Designing a minibinder against FlhD

The binder covers a mostly helical surface of FlhD, a flagellar transcriptional regulator from Ralstonia pickettii. An exposed phenylalanine with charged neighbours lies on one side, a short loop runs through the middle, and a leucine-rich patch lies on the other.

Target sequence: MDTQDIVSEISELNLTYLMLAQQMLAKDRDAALFRLGISEELADILLTMSPAQIVKLASTNMMLCRFRFDDHAILGLVTQPHRDKGLQQSQMSILLARQAVEQIS

Starting binder: SNDGDGGSTIEKAFEAMQKEMISEYLAEAQKAETEEEILEILEENGVDKQLVKSSLKDKRIYLRVAKKEGEDDFAQIYKEKIEFLKEAIELLN

Predicted structure:
């Protein structure tokens, strides 16, 4: 995959993202703010953009959508809570079993 | 309409996207152990009181929607962020 192919794929993803974001904002602004994790300022700008402006913005060589920085802890919570609970219980059971064996000896 | 309007709106979009980095600085400041560390992080990264107030407004919307849509883990996180942002506003007098 060469650089021109990568840049083209970035532009297509940006376009899909911006169109989805604009549709979500038009349907339910506050729900879109929550789900997209963007500021009201950015949302209001995106809502005012014409299709031609959306295409122009999408044609940058950079990914416009990013991981939510202020939700890094949230991302960890959502991906790990069930694993952490199960792991913690398993680790505690192992520790207690080891303590019981050592005491008997 | 003319291309001039399109250029100005796109520039404003890029400026707003750059401001989204404020959320990262606020998340770092939320982890700080002292008020002096909070102020240091915010002031070194150019986070003023008005930017914190704007972030607080956004987080209140996120909390309301999270509660409405049954996203209780997100709601709890945004409750905590809101309390921190209120503290940061008081520190930044």
């Amino acid at each position: 995959m060469d650089t021109q192919d990568i840049v083209s794929e970035i532009s297509e993803l940006n376009l899909t993202y911006l169109m989805l974001a604009q549709q979500m904002l038009a349907k339910d602004r506050d729900a879109a703010l929550f789900r997209l994790g963007i500021s009201e300022e950015l949302a209001d700008i995106l809502l005012t953009m014409s299709p031609a402006q959306i295409v122009k913005l999408a044609s940058t060589n950079m990914m416009l959508c990013r991981f939510r920085f202020d939700d890094h802890a949230i991302l960890g919570l959502v991906t790990q809570p069930h694993r952490d609970k199960g792991l913690q219980q398993s680790q505690m059971s192992i520790l207690l079993a080891r303590q019981a064996v050592e005491q008997i000896s | 309409s003319n291309d001039g309007d399109g250029g100005s709106t796109i520039e404003k979009a890029f400026e707003a996207m750059q401001k989204e980095m404020i959320s990262e600085y606020l998340a770092e400041a939320q982890k700080a152990e002292t008020e002096e560390e909070i102020l240091e992080i915010l002031e070194e990264n150019g986070v003023d009181k008005q930017l914190v107030k704007s972030s607080l407004k956004d987080k209140r919307i996120y909390l309301r929607v999270a509660k409405k849509e049954g996203e209780d883990d997100f709601a709890q996180i945004y409750k905590e962020k809101i309390e921190f942002l209120k503290e940061a506003i008081e520190l930044l007098n």

Binder helix 1 lies along target L42, M49 and L57, helix 3 crosses the target's G37 to S39 loop, and helices 3 and 4 surround target F34. The structures, and every verdict on whether binding rises, falls or holds, are computed rather than measured. Each variant makes replacements in the working design, meaning the best binder so far.

With T9→H and Y62→M, the modelled interaction gets much weaker. In helix 1, T9 had touched target M49, while Y62 in helix 3 lay against target L33, F34 and G37 and hydrogen bonded to the I38 backbone. Methionine lacks tyrosine's ring and hydroxyl, which may matter, but the variant cannot be placed reliably on the target, so its contacts are unknown.

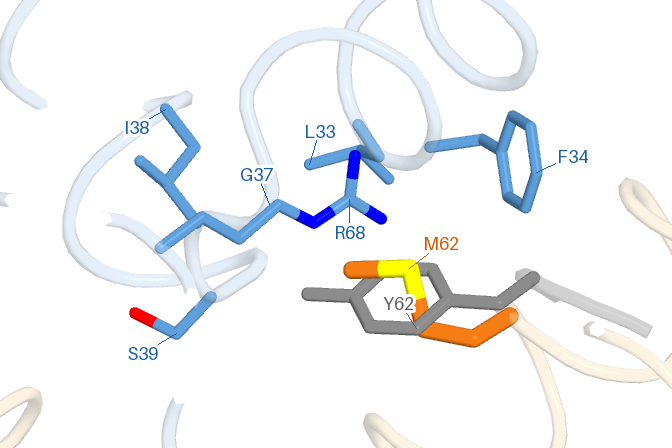
Binder Y62→M near target L33, F34, G37 and I38, with the old side chain gray, the new one orange and target residues blue. Throughout, dashed lines are the polar contacts of just the one model drawn; only those that persist from model to model count as bonds in the text.

Pairing T9→I with F74→W makes the modelled interaction stronger. Isoleucine keeps the contact with target M49 and extends to I45 and Q53. In helix 4, tryptophan stays on target F34 and trades I74 for R68. Added nonpolar surface plausibly suits both sites, though neither replacement can be credited alone. Both enter the working design.

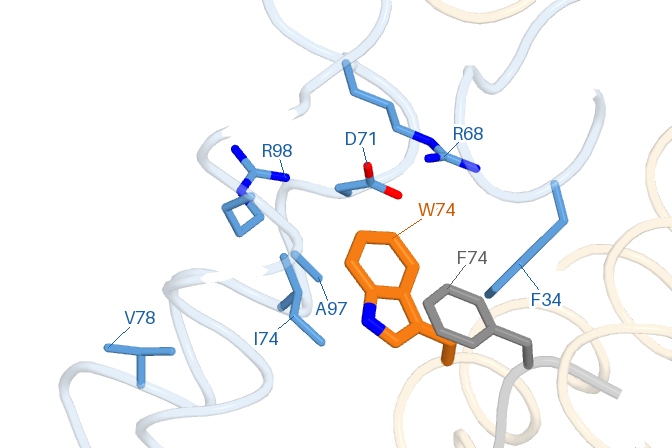
Binder F74→W with target F34, R68, D71 and I74.

K12→R and E24→P, both in helix 1, strengthen the modelled interaction. Arginine settles against target I45, which lysine only grazed, while proline gives up a salt bridge to target R66. Elsewhere, binder K81 pairs with target D71, and binder F14 and I77 pick up target L64 and L77, respectively. A better overall seating may outweigh the lost bridge. Both replacements are carried forward.

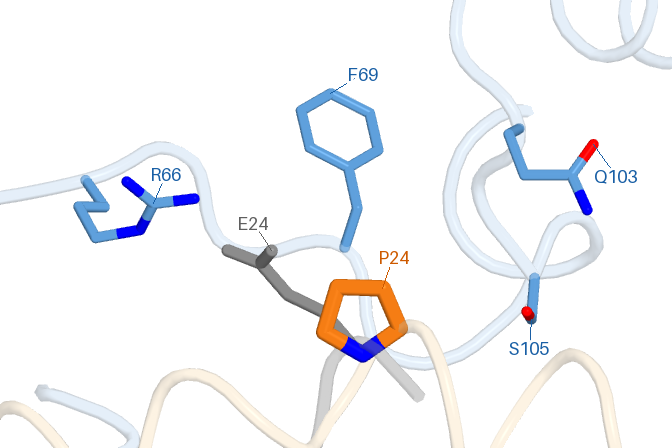
Binder E24→P near target R66 and F69.

The combination of E15→D, S54→N and Q76→K leaves the modelled interaction about the same. None of these positions, in helices 1, 3 and 4, has a lasting contact with the target before or after, which probably explains the tolerance. The working design stays as it is.

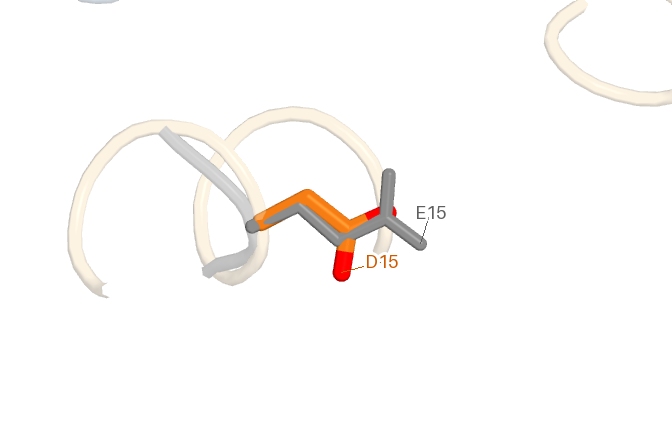
Binder E15→D, with no target residue close enough to be drawn.

After I10→N and Y78→W, the modelled interaction is far weaker. I10 had rested on target K56 and L57, and Y78 in helix 4 had touched target F34 and hydrogen bonded to R68. Asparagine removes nonpolar surface, and tryptophan adds bulk while losing the hydroxyl. Either could hurt, but there is no dependable bound structure to tell them apart.

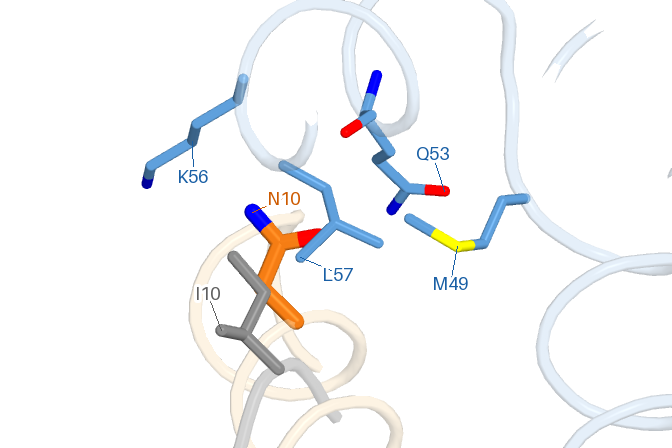
Binder I10→N beside target Q53, K56 and L57.

A variant carrying A16→Y and E20→S in helix 1 has a weaker modelled interaction. Tyrosine keeps alanine's contacts with target E41 and L42 and adds I45. E20 had hydrogen bonded to the backbone and side chain of target S39, whereas serine makes no stable contact. It may be too short to reach the loop, or the tyrosine may crowd the helix.

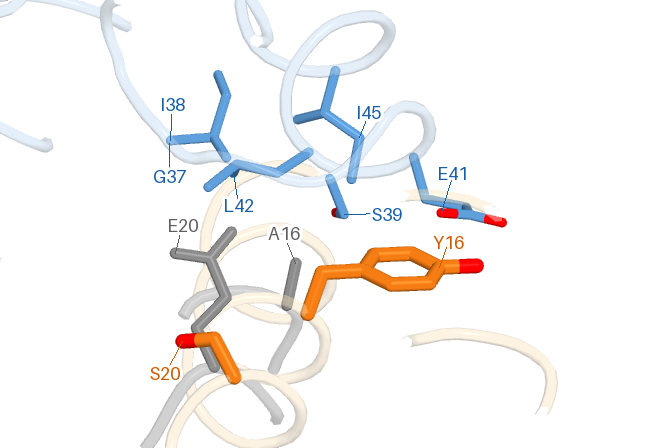
Binder A16→Y and E20→S with target S39, E41, L42 and I45.

D58→L together with D73→Y weakens the modelled interaction. In helix 3, D58 had hydrogen bonded to the backbone of target E40 despite their like charges. Leucine touches target L33 instead, and binder Y62 loses its bond to the target I38 backbone. Y73 in helix 4 gains bonds to the backbone of target A73 and L77, apparently too little to offset the losses around the loop.

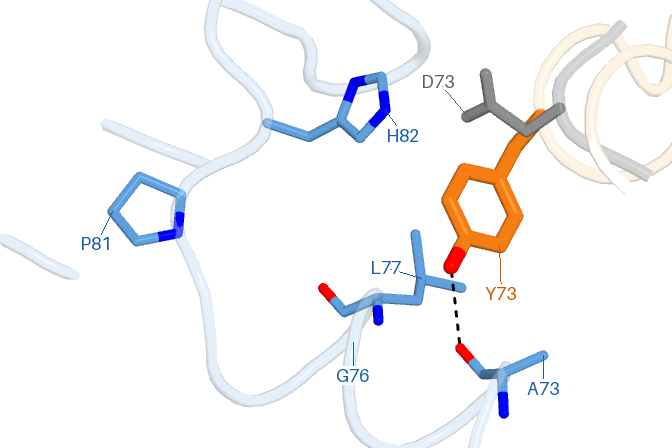
Binder D73→Y near target A73, L77 and H82.

When Y62→I is combined with V65→F, the modelled interaction gets weaker. Isoleucine retains only target F34, losing the contacts with L33 and G37 and the hydrogen bonds to the G37 and I38 backbone. Phenylalanine meets the same target residues as valine did, D30, A31 and F34. The lost hold on the loop seems the likelier cause, although crowding at position 65 is possible.

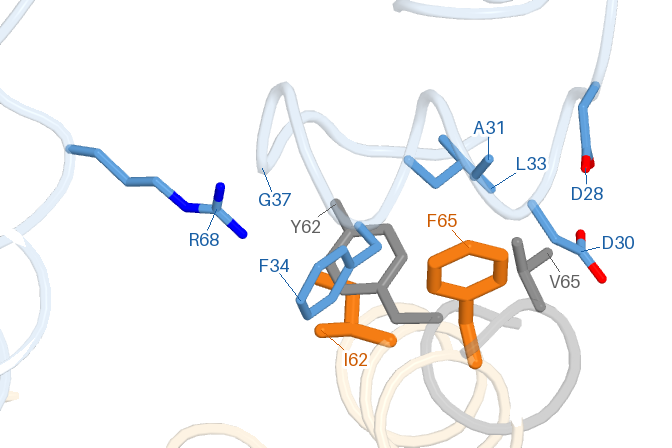
Binder Y62→I and V65→F with target D30, A31, L33, F34 and G37.

I10→E and S23→H make no appreciable difference to the modelled interaction and are not kept. Glutamate still lies against target K56 and L57 and adds Q53, so position 10 need not be strictly hydrophobic. S23 had only brushed target D70, and histidine finds no regular partner. Binder E20 also loses some of its hold on target I38 and S39, without evident net cost.

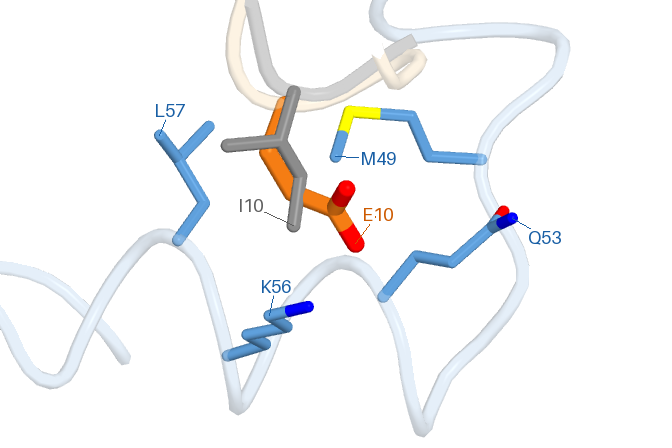
Binder I10→E beside target Q53, K56 and L57.

With G6→N and K19→N in helix 1, the modelled interaction holds about level. N6 hydrogen bonds to target Q53, which glycine scarcely reached, while N19 loses lysine's salt bridge to target E41. The gain and loss may cancel, or both may be minor. Neither replacement is adopted.

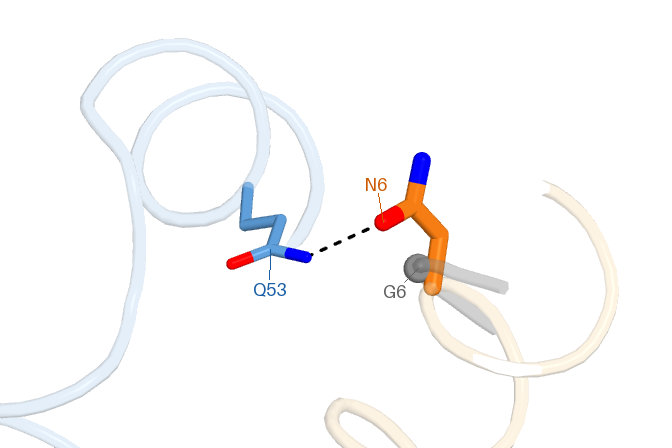
Binder G6→N next to target Q53.

K57→R plus E71→K leaves the modelled interaction essentially unchanged. Arginine preserves the salt bridge from helix 3 to target E40. At binder loop position 71, lysine still touches target F34 but puts a positive charge beside R35, where glutamate had formed a salt bridge. That bridge therefore looks dispensable. The working design keeps K57 and E71.

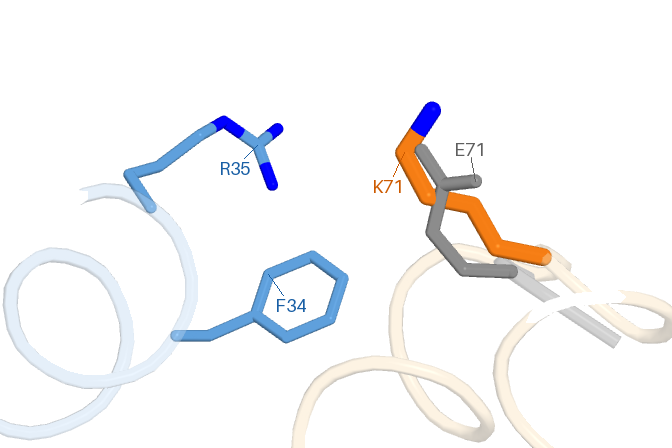
Binder E71→K with target F34 and R35.

The replacements E20→D and D58→N give a weaker modelled interaction. The shorter D20 still hydrogen bonds to target S39 but no longer packs against I38, S39 and L42. N58 bonds to the backbone of target I38 instead of E40. Both are chemically conservative, which suggests that the exact geometry around this loop matters.

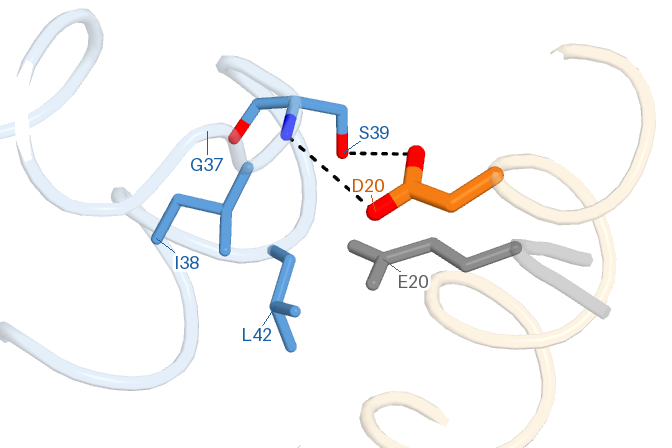
Binder E20→D near target I38, S39 and L42.

E28→L and I61→L yield a variant whose modelled interaction is weaker. Position 28 in helix 1 has no persistent target contact with either side chain. In helix 3, L61 keeps target D30 and L33 but loses E40, and several helix 1 contacts slip. Isoleucine's branching may fit better here, though an indirect effect of L28 cannot be excluded.

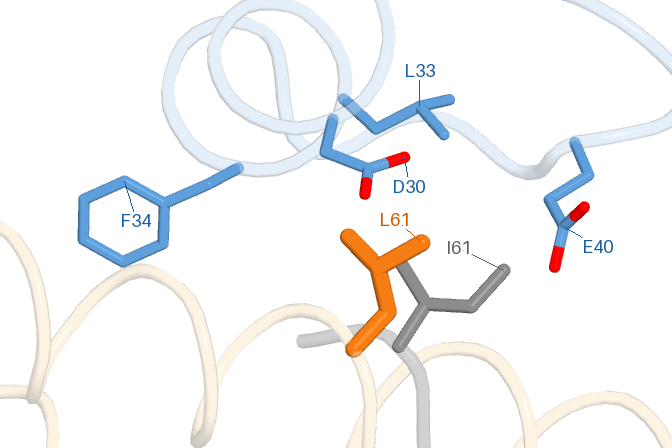
Binder I61→L among target D30, L33, F34 and E40.

On making Y62→N and D73→F, the modelled interaction becomes much weaker. Asparagine touches target F34 and bonds to its backbone, but abandons L33, G37 and I38. F73 spreads from target L77 onto A73, G76, Q80 and R83 without rescuing the variant. Methionine, isoleucine and asparagine at position 62 have each accompanied a decline, pointing to the tyrosine, although it was never replaced alone.

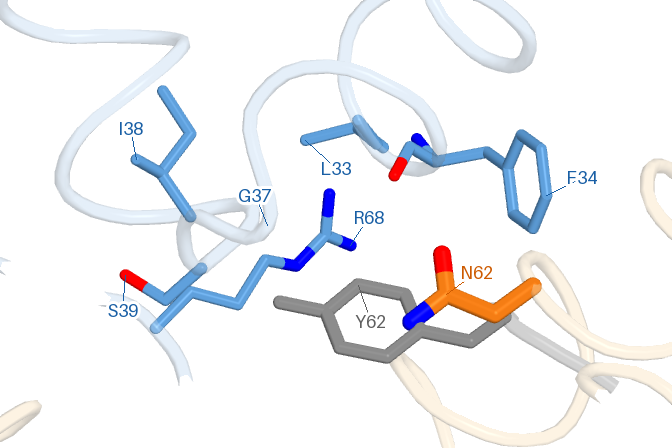
Binder Y62→N with target L33, F34, G37 and I38.

For E20→N with K31→E, the modelled interaction stays about where it was. Asparagine loses the hydrogen bonds to target S39 and only skims the loop. Farther along helix 1, E31 hydrogen bonds to target H72, which lysine hardly met. One change may compensate for the other, or E20 may matter less than its contacts suggest. The working design is retained.

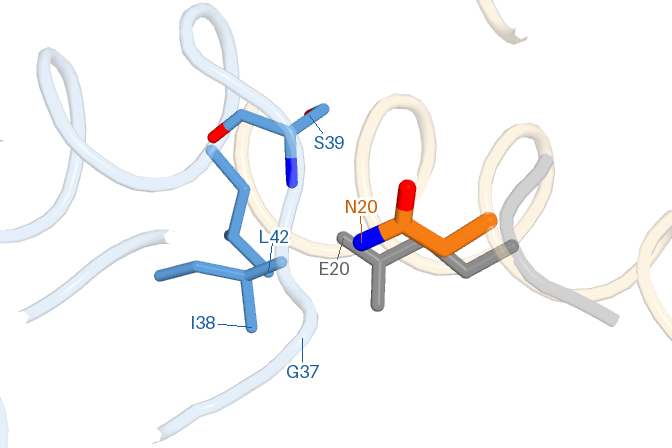
Binder E20→N near target G37, I38, S39 and L42.

E28→Q and I77→A have little effect on the modelled interaction and are set aside. Position 28 remains out of steady contact. In helix 4, alanine keeps target I74 but lets go of L77, suggesting that a large side chain is not essential at this spot.

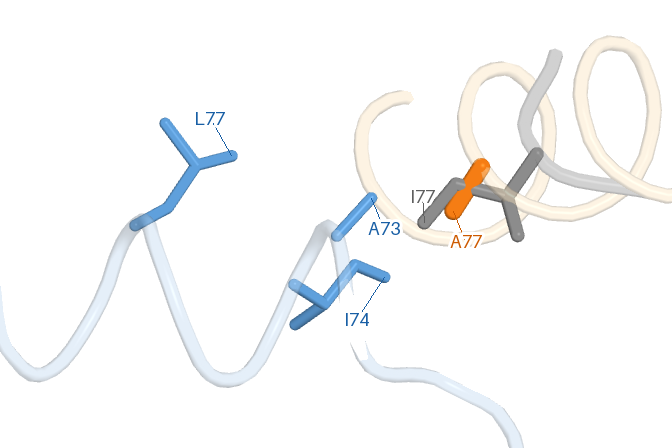
Binder I77→A beside target A73, I74 and L77.

Together, A16→N, K31→Y and R64→K make the modelled interaction weaker. N16 still touches target E41 and L42, K64 keeps the salt bridge to target D30, and Y31 gains a hydrogen bond to target D71, so the local contacts do not explain the result. Binder F14 does lose target L57 and L64, perhaps because a residue larger than alanine at position 16 shifts the helix.

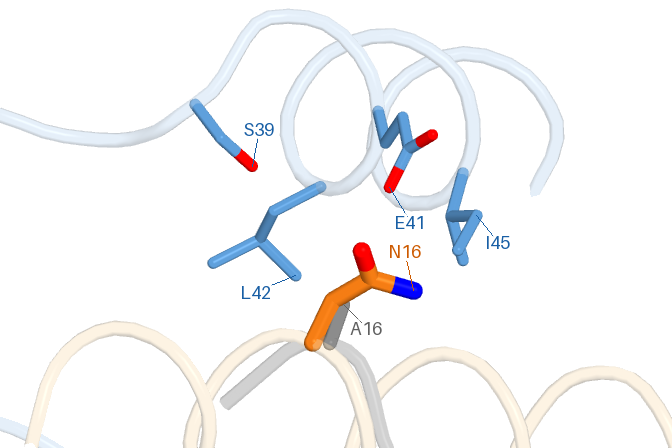
Binder A16→N with target E41, L42 and I45.

With I10→Y, E20→N and E28→L, the modelled interaction weakens. Tyrosine adds target M49 and Q53 to K56 and L57, and L28 reaches target A97, but N20 again forfeits the bonds to target S39. Since N20 was tolerated alongside E31, either its cost goes uncompensated here or the other replacements do harm of their own.

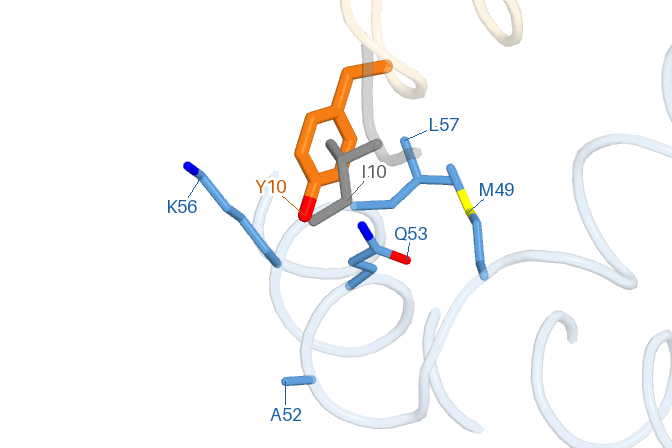
Binder I10→Y near target M49, Q53, K56 and L57.

S23→N, K31→E and E87→K produce a stronger modelled interaction. N23 loses serine's faint contact with target D70, E31 only grazes target H72, as lysine did, and position 87 in helix 4 has no settled contact before or after. The contacts do not account for the gain, which might come from longer-range electrostatics or effects within the binder. All three replacements join the working design.

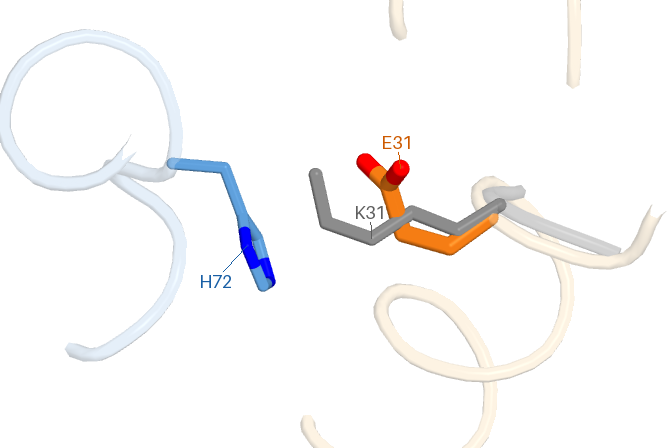
Binder K31→E near target H72, with the old binder laid onto the new pose.

The best design overall carries T9→I, K12→R, S23→N, E24→P, K31→E, F74→W and E87→K. Its modelled interaction is much stronger than that of the starting binder, and its interface is predicted with moderate confidence.

Final binder: SNDGDGGSIIERAFEAMQKEMINPYLAEAQEAETEEEILEILEENGVDKQLVKSSLKDKRIYLRVAKKEGEDDWAQIYKEKIEFLKKAIELLN

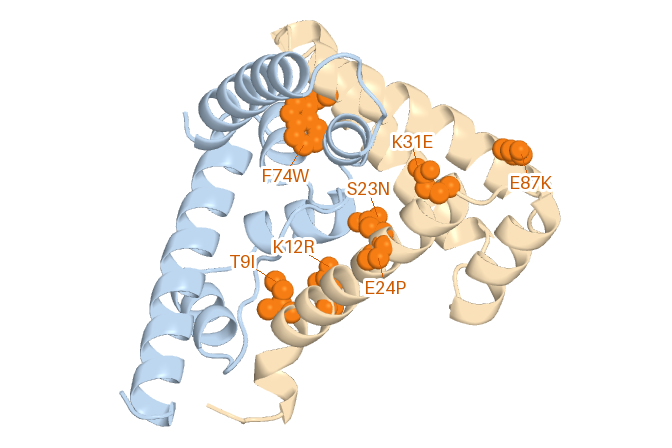
The whole final complex, with the target pale blue, the binder pale orange and side chains that differ from the start as orange spheres.

The predictions favor a binder that encloses target F34 and hydrogen bonds to the neighbouring loop, though every lesson is inferred from replacements made in groups. The clearest preference is for tyrosine at binder position 62, offering both a ring for packing and a hydroxyl for the backbone of target G37 and I38. Binder V65, A66, W74 and Y78 complete the enclosure. Around the loop, the favored binder residues are aspartate at 58, isoleucine at 61 and, less strictly, glutamate at 20.

Along helix 1, the predictions favor isoleucine at 9 and arginine at 12 against target I45, nonpolar F14 and M17 on the target's leucines, and a small alanine at 16. Binder positions 15, 54 and 76 appear tolerant, and the salt bridges from binder K19 and E71 seem negotiable. What the models discourage is replacing Y62 or D58, enlarging A16, combining asparagine at 10 with tryptophan at 78, and counting on extra aromatic contacts at position 73 to make up for a loosened hold on the target loop.